# Reshaping a minibinder for a UspA domain

The target is a UspA domain-containing protein from Microbacteriaceae.

Target sequence: MEPGSIVVGHDGSAGADAALDVALDLAHGLGVPIAVVRTWSIFDAPNPAGFKFGYASSFPELATAVQKALIEDTATAAARHPDLRPQFREVRDVAEEALPRLATGARMLVMGSRGMGAVRSALLGSVSTSCVHRATCPVLIVPIHRA

Starting binder: SKKARRVRAFEAIYEKMKKRVEKNPDPFAKFIFEILKEMGKLMIAGKPLNRKTLKEILKKLQPDAPEEDTNDFLDGLLKDPLQSKAVN

The predicted pose of the binder on its target:
């Protein structure tokens, strides 16, 4: 990651969309770069374009599919800030480990309070809890206002 | 305990994939779910999830895959963060 960037995690949830909006506004207002990061596992990667005979041909194709999905999921929000050129990064790792690591030297790490699989009764999901405990830069938690 | 934690982690992955296959049964999701089912059988039998046992699963599910493709996928599978979490 570029030092001094805003790093925002985006797992495709509505909470991630809210966090991305805030991160884009902040990157614009502070005049710093922004990186949009999606972590993935083979168990949650989208269908790769080259899949044949029920078999993935390579992990680069999975990474490409994740990158494409990330860009597609965030395109509307990114379009509202045409002056920004977000870097889109896929990382094959668990978010709890990768996001604090990738935020080293970042201006700020931005995320939603909960992700796709978080328990609705919890104030923070496991990812946001890990990042608050482990990140070495400011962490901004964007609340999820869903019913 | 560590064993109970591993089992819960595996069950979470298993249920996530089961729901994915039920909602959108694409061939990749089905293949990954079959791998999970076979990994579960090894865990119940008290057998390790290592290169050898995982390679036997891949050969069982795709016996016609070229050796290079099987080894490449196996290398990626062994490095997968969720598989490592369920094993450790």
């Amino acid at each position: 990651m570029e030092p001094g960037s805003i790093v925002v995690g985006h797992d495709g949830s509505a909470g991630a969309d809210a966090a991305l909006d805030v991160a884009l506004d902040l990157a614009h207002g502070l005049g710093v770069p922004i990186a949009v990061v999606r972590t993935w596992s083979i168990f949650d990667a989208p269908n790769p374009a080259g899949f044949k005979f029920g078999y993935a041909s390579s992990f680069p194709e999975l990474a490409t599919a994740v990158q494409k999905a990330l860009i597609e999921d965030t395109a509307t929000a990114a379009a509202r800030h045409p002056d920004l050129r977000p870097q889109f990064r896929e990382v094959r790792d668990v978010a709890e480990e990768a996001l604090p690591r990738l935020a080293t030297g970042a201006r700020m790490l931005v995320m939603g309070s909960r992700g796709m699989g978080a328990v609705r009764s919890a104030l923070l999901g496991s990812v946001s809890t890990s990042c608050v405990h482990r990140a070495t830069c400011p962490v901004l938690i964007v609340p999820i206002h869903r019913a | 305990s560590k064993k109970a934690r591993r089992v819960r982690a595996f069950e979470a992955i298993y249920e996530k994939m089961k729901k994915r296959v039920e909602k959108n049964p694409d061939p990749f999701a089905k293949f990954i779910f079959e791998i999970l089912k076979e990994m579960g059988k090894l865990m119940i039998a008290g057998k390790p999830l290592n290169r050898k046992t995982l390679k036997e699963i891949l050969k069982k599910l795709q016996p016609d895959a070229p050796e290079e493709d099987t080894n490449d996928f196996l290398d990626g599978l062994l490095k997968d963060p969720l598989q490592s979490k369920a094993v450790n």

All structures and outcomes here are computational predictions, not measurements.

## Around the target's aromatic loop

Round 1 changes the binder by Q62M, K85R and A86V. Loop residue Gln62 packs against target Gly54 and Tyr55 and hydrogen-bonds to Gly54's backbone. In helix 5, Lys85 grazes target Glu96 and Ala86 has no steady partner. Is affinity expected to increase?

Prediction: Yes, and this becomes the baseline. Met62 trades the hydrogen bond for packing on target Tyr55 and Ala56, while Arg85 and Val86 hardly engage. Nonpolar contact may suit this loop, though no change is tested alone.

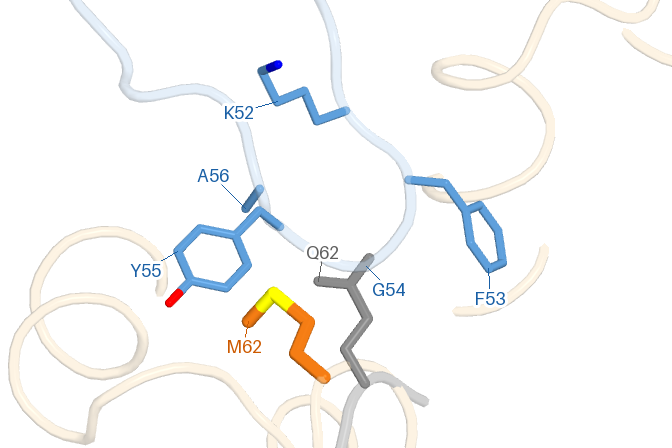
Q62M near target Gly54, Tyr55 and Ala56, with the old side chain gray, the new orange and the target blue. These views use one predicted model apiece and draw its polar contacts as dashes; the description keeps to bonds found in a majority of the models.

Round 2 tries D26N, F28N and A65E. Phe28, in helix 2, nestles among target Ile42, Asn47, Pro48, Phe51 and Leu62. From the loops, Asp26 touches target Asn47 and Ala65 brushes Tyr55. Does the variant at least match the baseline?

Prediction: No, it falls far short, with no reliable binding arrangement. Putting polar asparagine in a greasy pocket is one plausible cause.

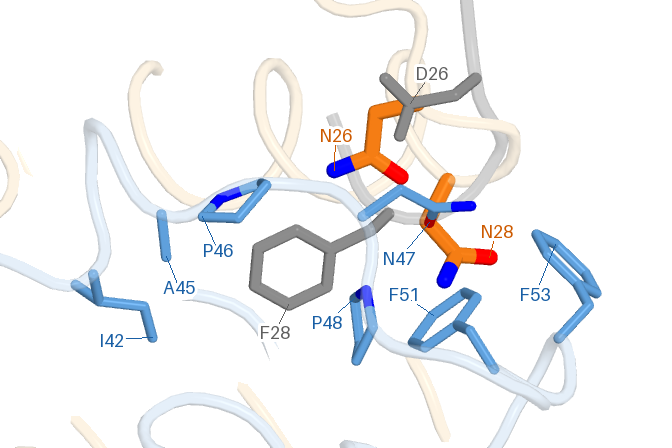
F28N and D26N overlaid on the earlier pose, near target Asn47, Pro48 and Phe51.

Round 3 makes M17W in helix 1, where methionine rests on target Phe43. Does affinity improve?

Prediction: No, it drops. Trp17 keeps that contact and hydrogen-bonds to Phe43's backbone, but binder Lys16 loses its salt bridge to target Asp44. Despite some gains elsewhere, the bulky ring may unsettle its neighbors.

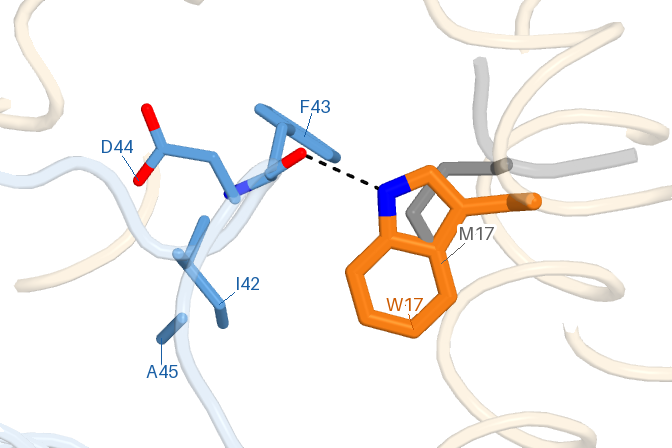
M17W beside target Phe43 and Asp44.

Round 4 combines R20K, F28R and F31E. Arg20, in helix 1, hydrogen-bonds to the backbone of target Ala45. In helix 2, Phe28 fills its pocket and Phe31 lies against target Phe51 and Ala56. Would this disrupt binding?

Prediction: Yes, severely, leaving no credible pose. Burying two charges against nonpolar surface is probably costly.

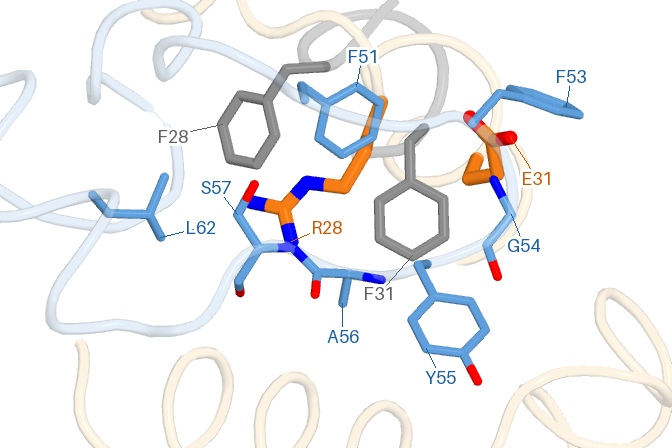
F28R and F31E overlaid on the earlier pose, near target Phe51, Phe53 and Ala56.

## The hydrophobic middle

Round 5 makes F73M in helix 4, whose ring touches target Ile42, Ala56 and Phe59. Does this affect binding at all?

Prediction: Yes, it weakens it. Met73 keeps Ile42 and Phe59 but loses Ala56, suggesting that a slim chain fills this space less well than a ring.

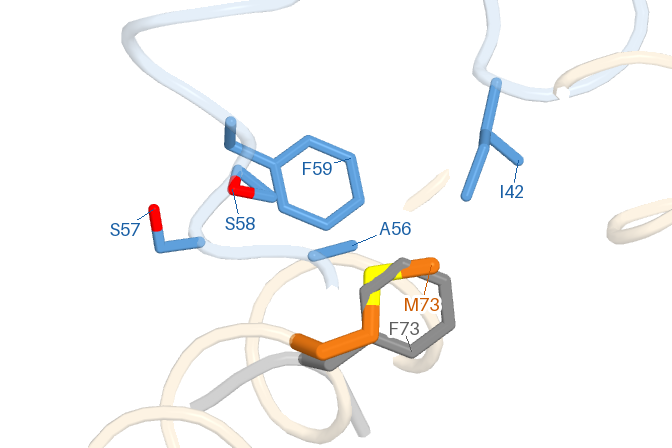
F73M among target Ile42, Ala56 and Phe59.

Round 6 makes F31V, replacing the helix 2 ring against target Phe51 and Ala56. How does recognition change?

Prediction: It worsens. Val31 touches target Phe51 and Phe53 but not Ala56, and binder Met62 and Phe73 also shed contacts. Valine may be too small here.

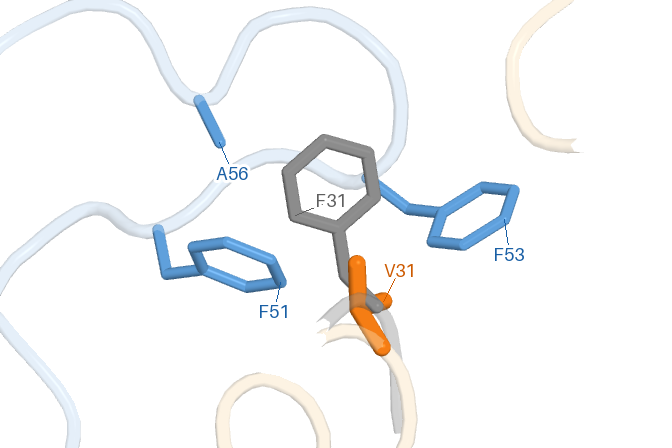
F31V near target Phe51, Phe53 and Ala56.

Round 7 makes L77V in helix 4, where leucine packs against target Ile42. Is higher affinity expected?

Prediction: No, a decrease is expected. Val77 only skims target Ile42 and Phe59, apparently lacking leucine's reach.

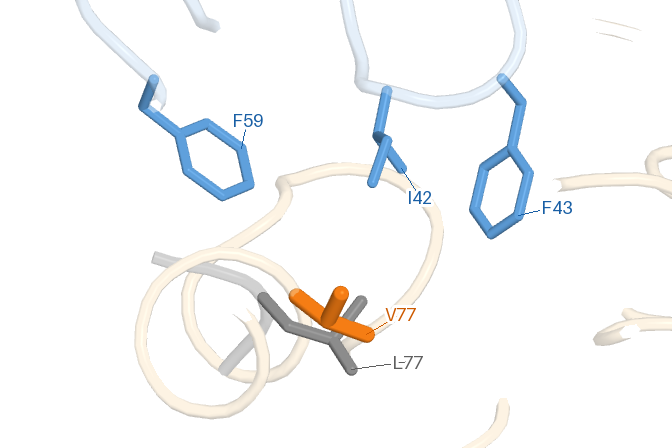
L77V near target Ile42 and Phe59.

Round 8 makes F28L in the pocket lined by target Ile42, Asn47, Pro48, Phe51 and Leu62. Is it at least as good as the baseline?

Prediction: Yes, it surpasses the baseline and replaces it. Leu28 exchanges Ile42 for target Ala45 and retains the rest, including a backbone hydrogen bond to Asn47. A smaller hydrophobic group may settle in more comfortably.

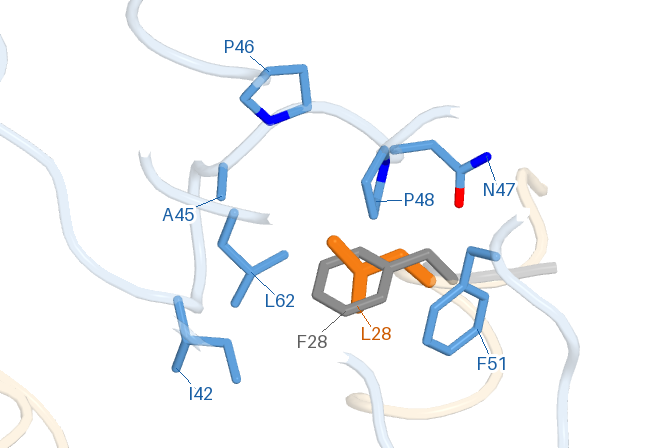
F28L among target Ala45, Asn47, Pro48, Phe51 and Leu62.

## The flanks of target Phe43

Round 9 pairs D26S with L82M. Loop residue Asp26 touches target Asn47, and Leu82 in helix 5 packs against target Ser41 and Phe43. Does affinity improve?

Prediction: No, it drops. Both replacements keep the same partners, so the contacts do not explain the loss.

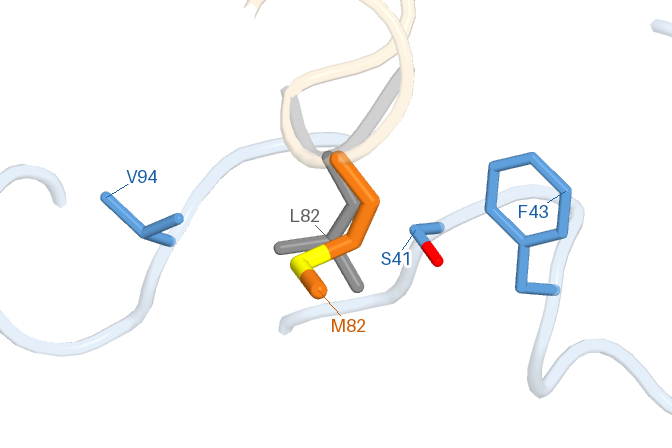
L82M beside target Ser41 and Phe43.

Round 10 tries R20F, L28M and L61A. Arg20 hydrogen-bonds to the backbones of target Phe43 and Ala45, Leu28 occupies its pocket, and Leu61 in helix 3 grazes target Gly54. Would binding be disrupted?

Prediction: Yes, badly. The binder adopts a different pose in which none of the three holds a steady contact. Phenylalanine cannot supply arginine's hydrogen bonds, which may contribute.

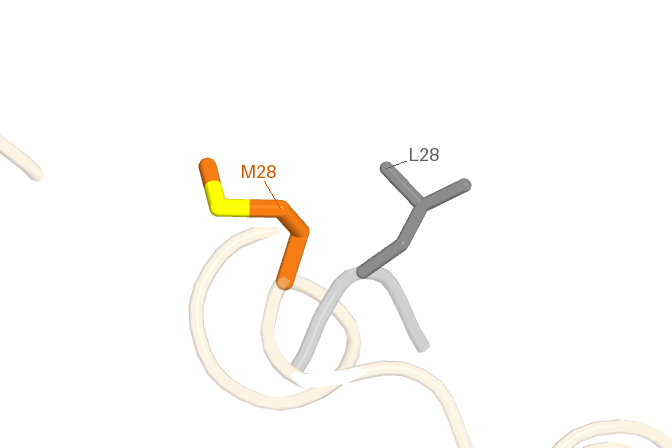
L28M with the old binder overlaid on the new pose, where no target residue is near enough to draw.

Round 11 combines M17Y, K30A and L82G. Met17 touches target Phe43, Lys30 in helix 2 touches target Phe53, and Leu82 covers target Ser41 and Phe43. Does binding respond?

Prediction: Yes, it weakens greatly. Tyr17 and Ala30 keep their partners, but Gly82 scarcely reaches its own. Glycine removes packing and may loosen the helix, though the other changes could share the blame.

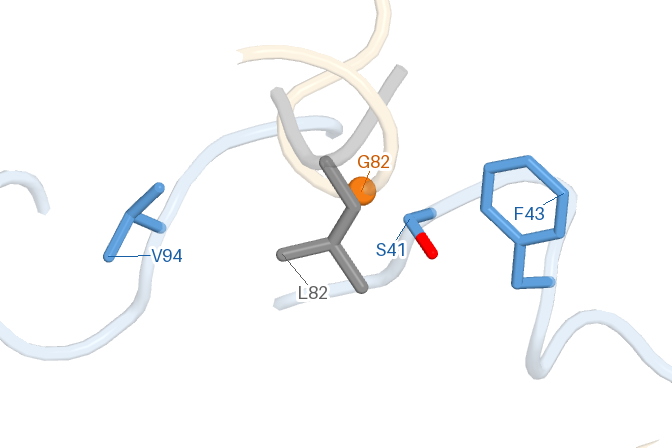
L82G beside target Ser41 and Phe43.

Round 12 tries R20Y, P27E and D80N. Arg20 bonds to the target backbone, and Pro27 in helix 2 touches target Phe51. Loop residue Asp80 hydrogen-bonds to target Ile42's backbone and forms a salt bridge with target Arg92. What happens to recognition?

Prediction: It worsens sharply, and no dependable pose emerges. Removing polar anchors on both flanks is a likely reason.

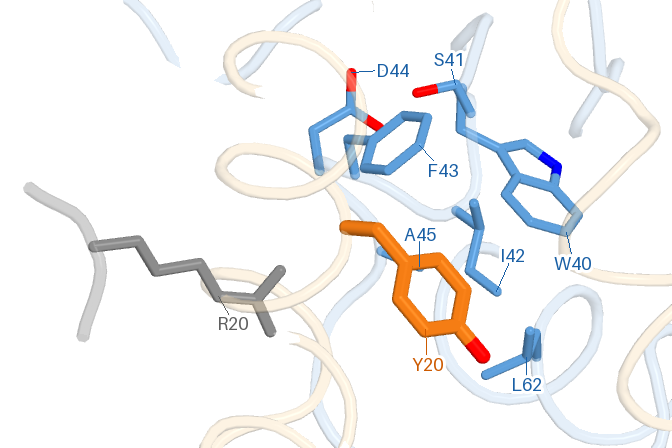
R20Y overlaid on the earlier pose, near target Phe43, Asp44 and Ala45.

Round 13 makes Q83L in helix 5, where glutamine lies against target Phe43. Is affinity expected to rise?

Prediction: Yes, giving a new baseline. Leu83 keeps the contact, and binder Lys16 now packs on Phe43 too. Leucine probably suits the ring better than a polar amide does.

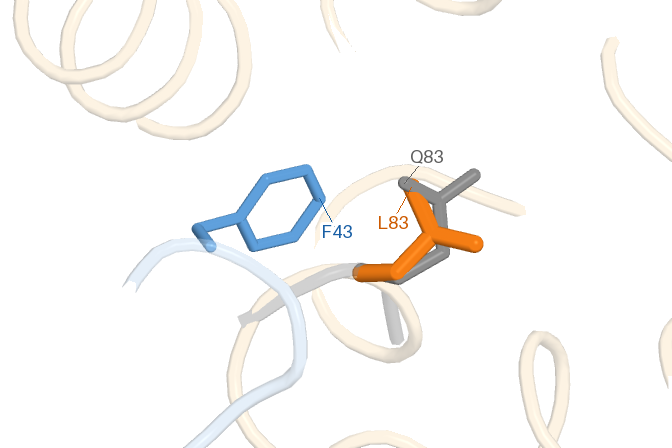
Q83L beside target Phe43.

## The rim and the aromatic patches

Round 14 makes D69Y in helix 4, where aspartate hydrogen-bonds to target Tyr55. Does it hold its own against the baseline?

Prediction: Yes, it roughly matches it, but is not kept. Tyr69 bonds to the backbones of target Ala56 and Ser57 and packs on Ser57, apparently an even trade.

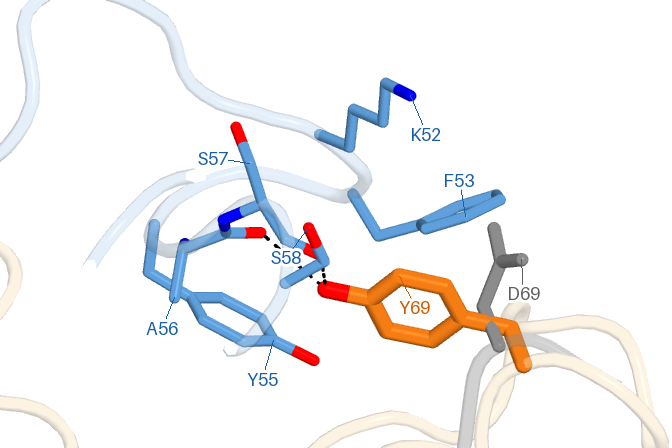
D69Y near target Tyr55, Ala56 and Ser57.

Round 15 makes L83Y, replacing the leucine against target Phe43. Does affinity improve?

Prediction: No, it drops. Tyr83 makes only glancing contact, and binder Lys16 leaves Phe43. The larger ring seems to fit poorly.

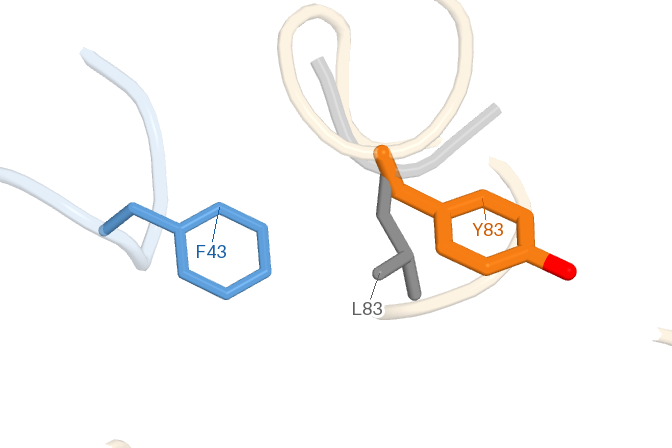
L83Y beside target Phe43.

Round 16 pairs L28I with P66A. Leu28 sits in its pocket, and loop residue Pro66 touches target Tyr55. Would this disturb binding?

Prediction: Yes, binding suffers. Ile28 retains only target Asn47 and Phe51, and Ala66 has no steady contact. Branching nearer the backbone may fit the pocket badly, but the lost proline could also matter.

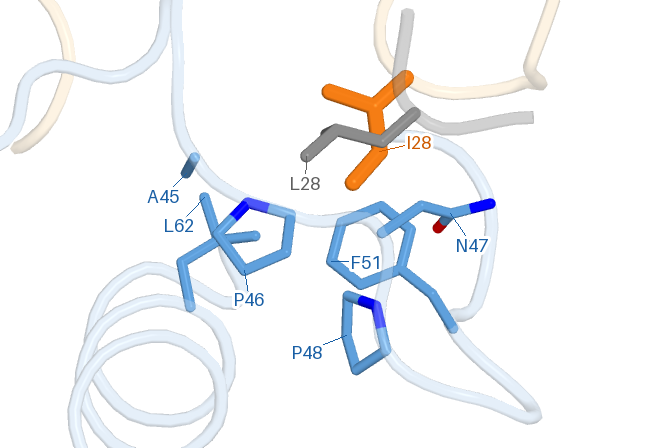
L28I near target Asn47, Pro48, Phe51 and Leu62.

Round 17 makes R85N in helix 5, where arginine just brushes target Val94. Does it matter for binding?

Prediction: Not really, and the baseline stays. Asn85 has no steady partner, consistent with a peripheral position.

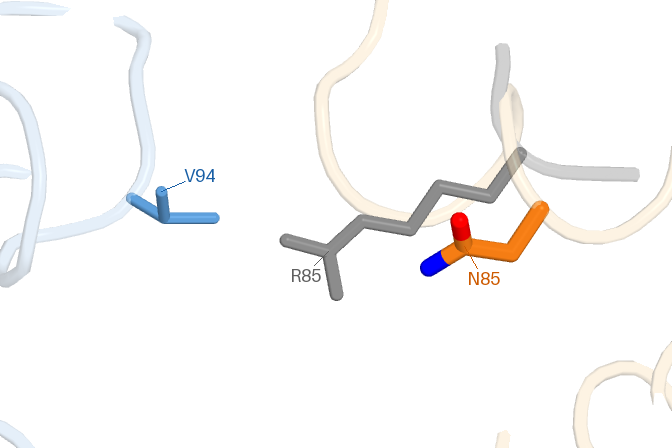
R85N near target Val94.

Round 18 pairs F31I with A65V. Phe31 touches target Phe51, Phe53 and Ala56, and Ala65 touches target Tyr55. How is recognition altered?

Prediction: It improves, and both changes are kept. Val65 stays on Tyr55, while Ile31 touches only Phe53, joined there by binder Leu28, Ile32 and Ile35. This new cluster may outweigh the lost contacts, though neither change is isolated.

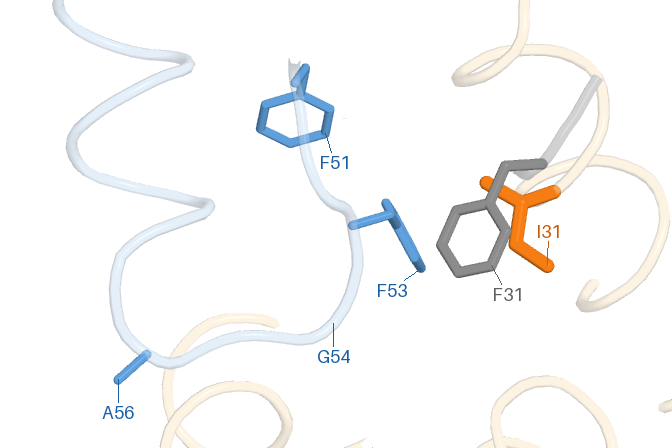
F31I near target Phe51, Phe53 and Ala56.

## What the target wants

The best design comes from round 18 and is predicted to bind far better than the start. It carries F28L, F31I, Q62M, A65V, Q83L, K85R and A86V.

Final binder: SKKARRVRAFEAIYEKMKKRVEKNPDPLAKIIFEILKEMGKLMIAGKPLNRKTLKEILKKLMPDVPEEDTNDFLDGLLKDPLLSRVVN

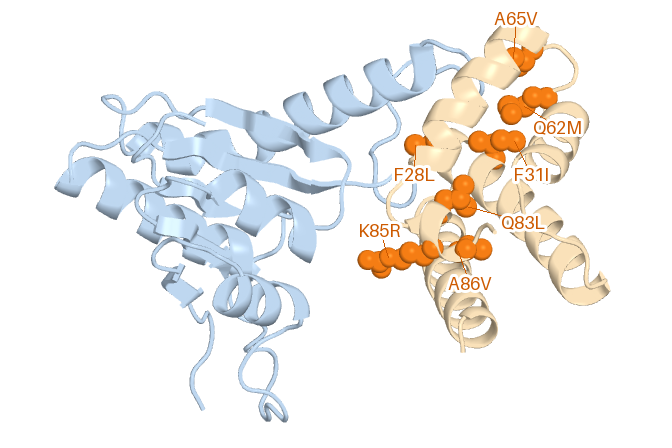
The final complex, with the target pale blue, the binder pale orange and changed side chains as orange spheres.

The predictions favor well-fitted hydrophobic side chains around two target rings. Binder Ile13, Met17, Leu36, Leu82 and Leu83 surround target Phe43, while binder Leu28, Ile31, Ile32, Ile35, Met62 and Phe73 gather on target Phe53. Leucine is preferred at binder positions 28, 77 and 83, and phenylalanine at 73.

The models also favor keeping binder Arg20 for the target backbone and Asp80 for target Arg92, although both were changed only in combinations. Binder positions 69 and 85 look tolerant.

The predictions argue against bulky rings at binder positions 17 and 83 and a lone valine substitution at 31 or 77. With less certainty, because other changes came along, they disfavor glycine at 82 and polar or charged side chains at 28 and 31.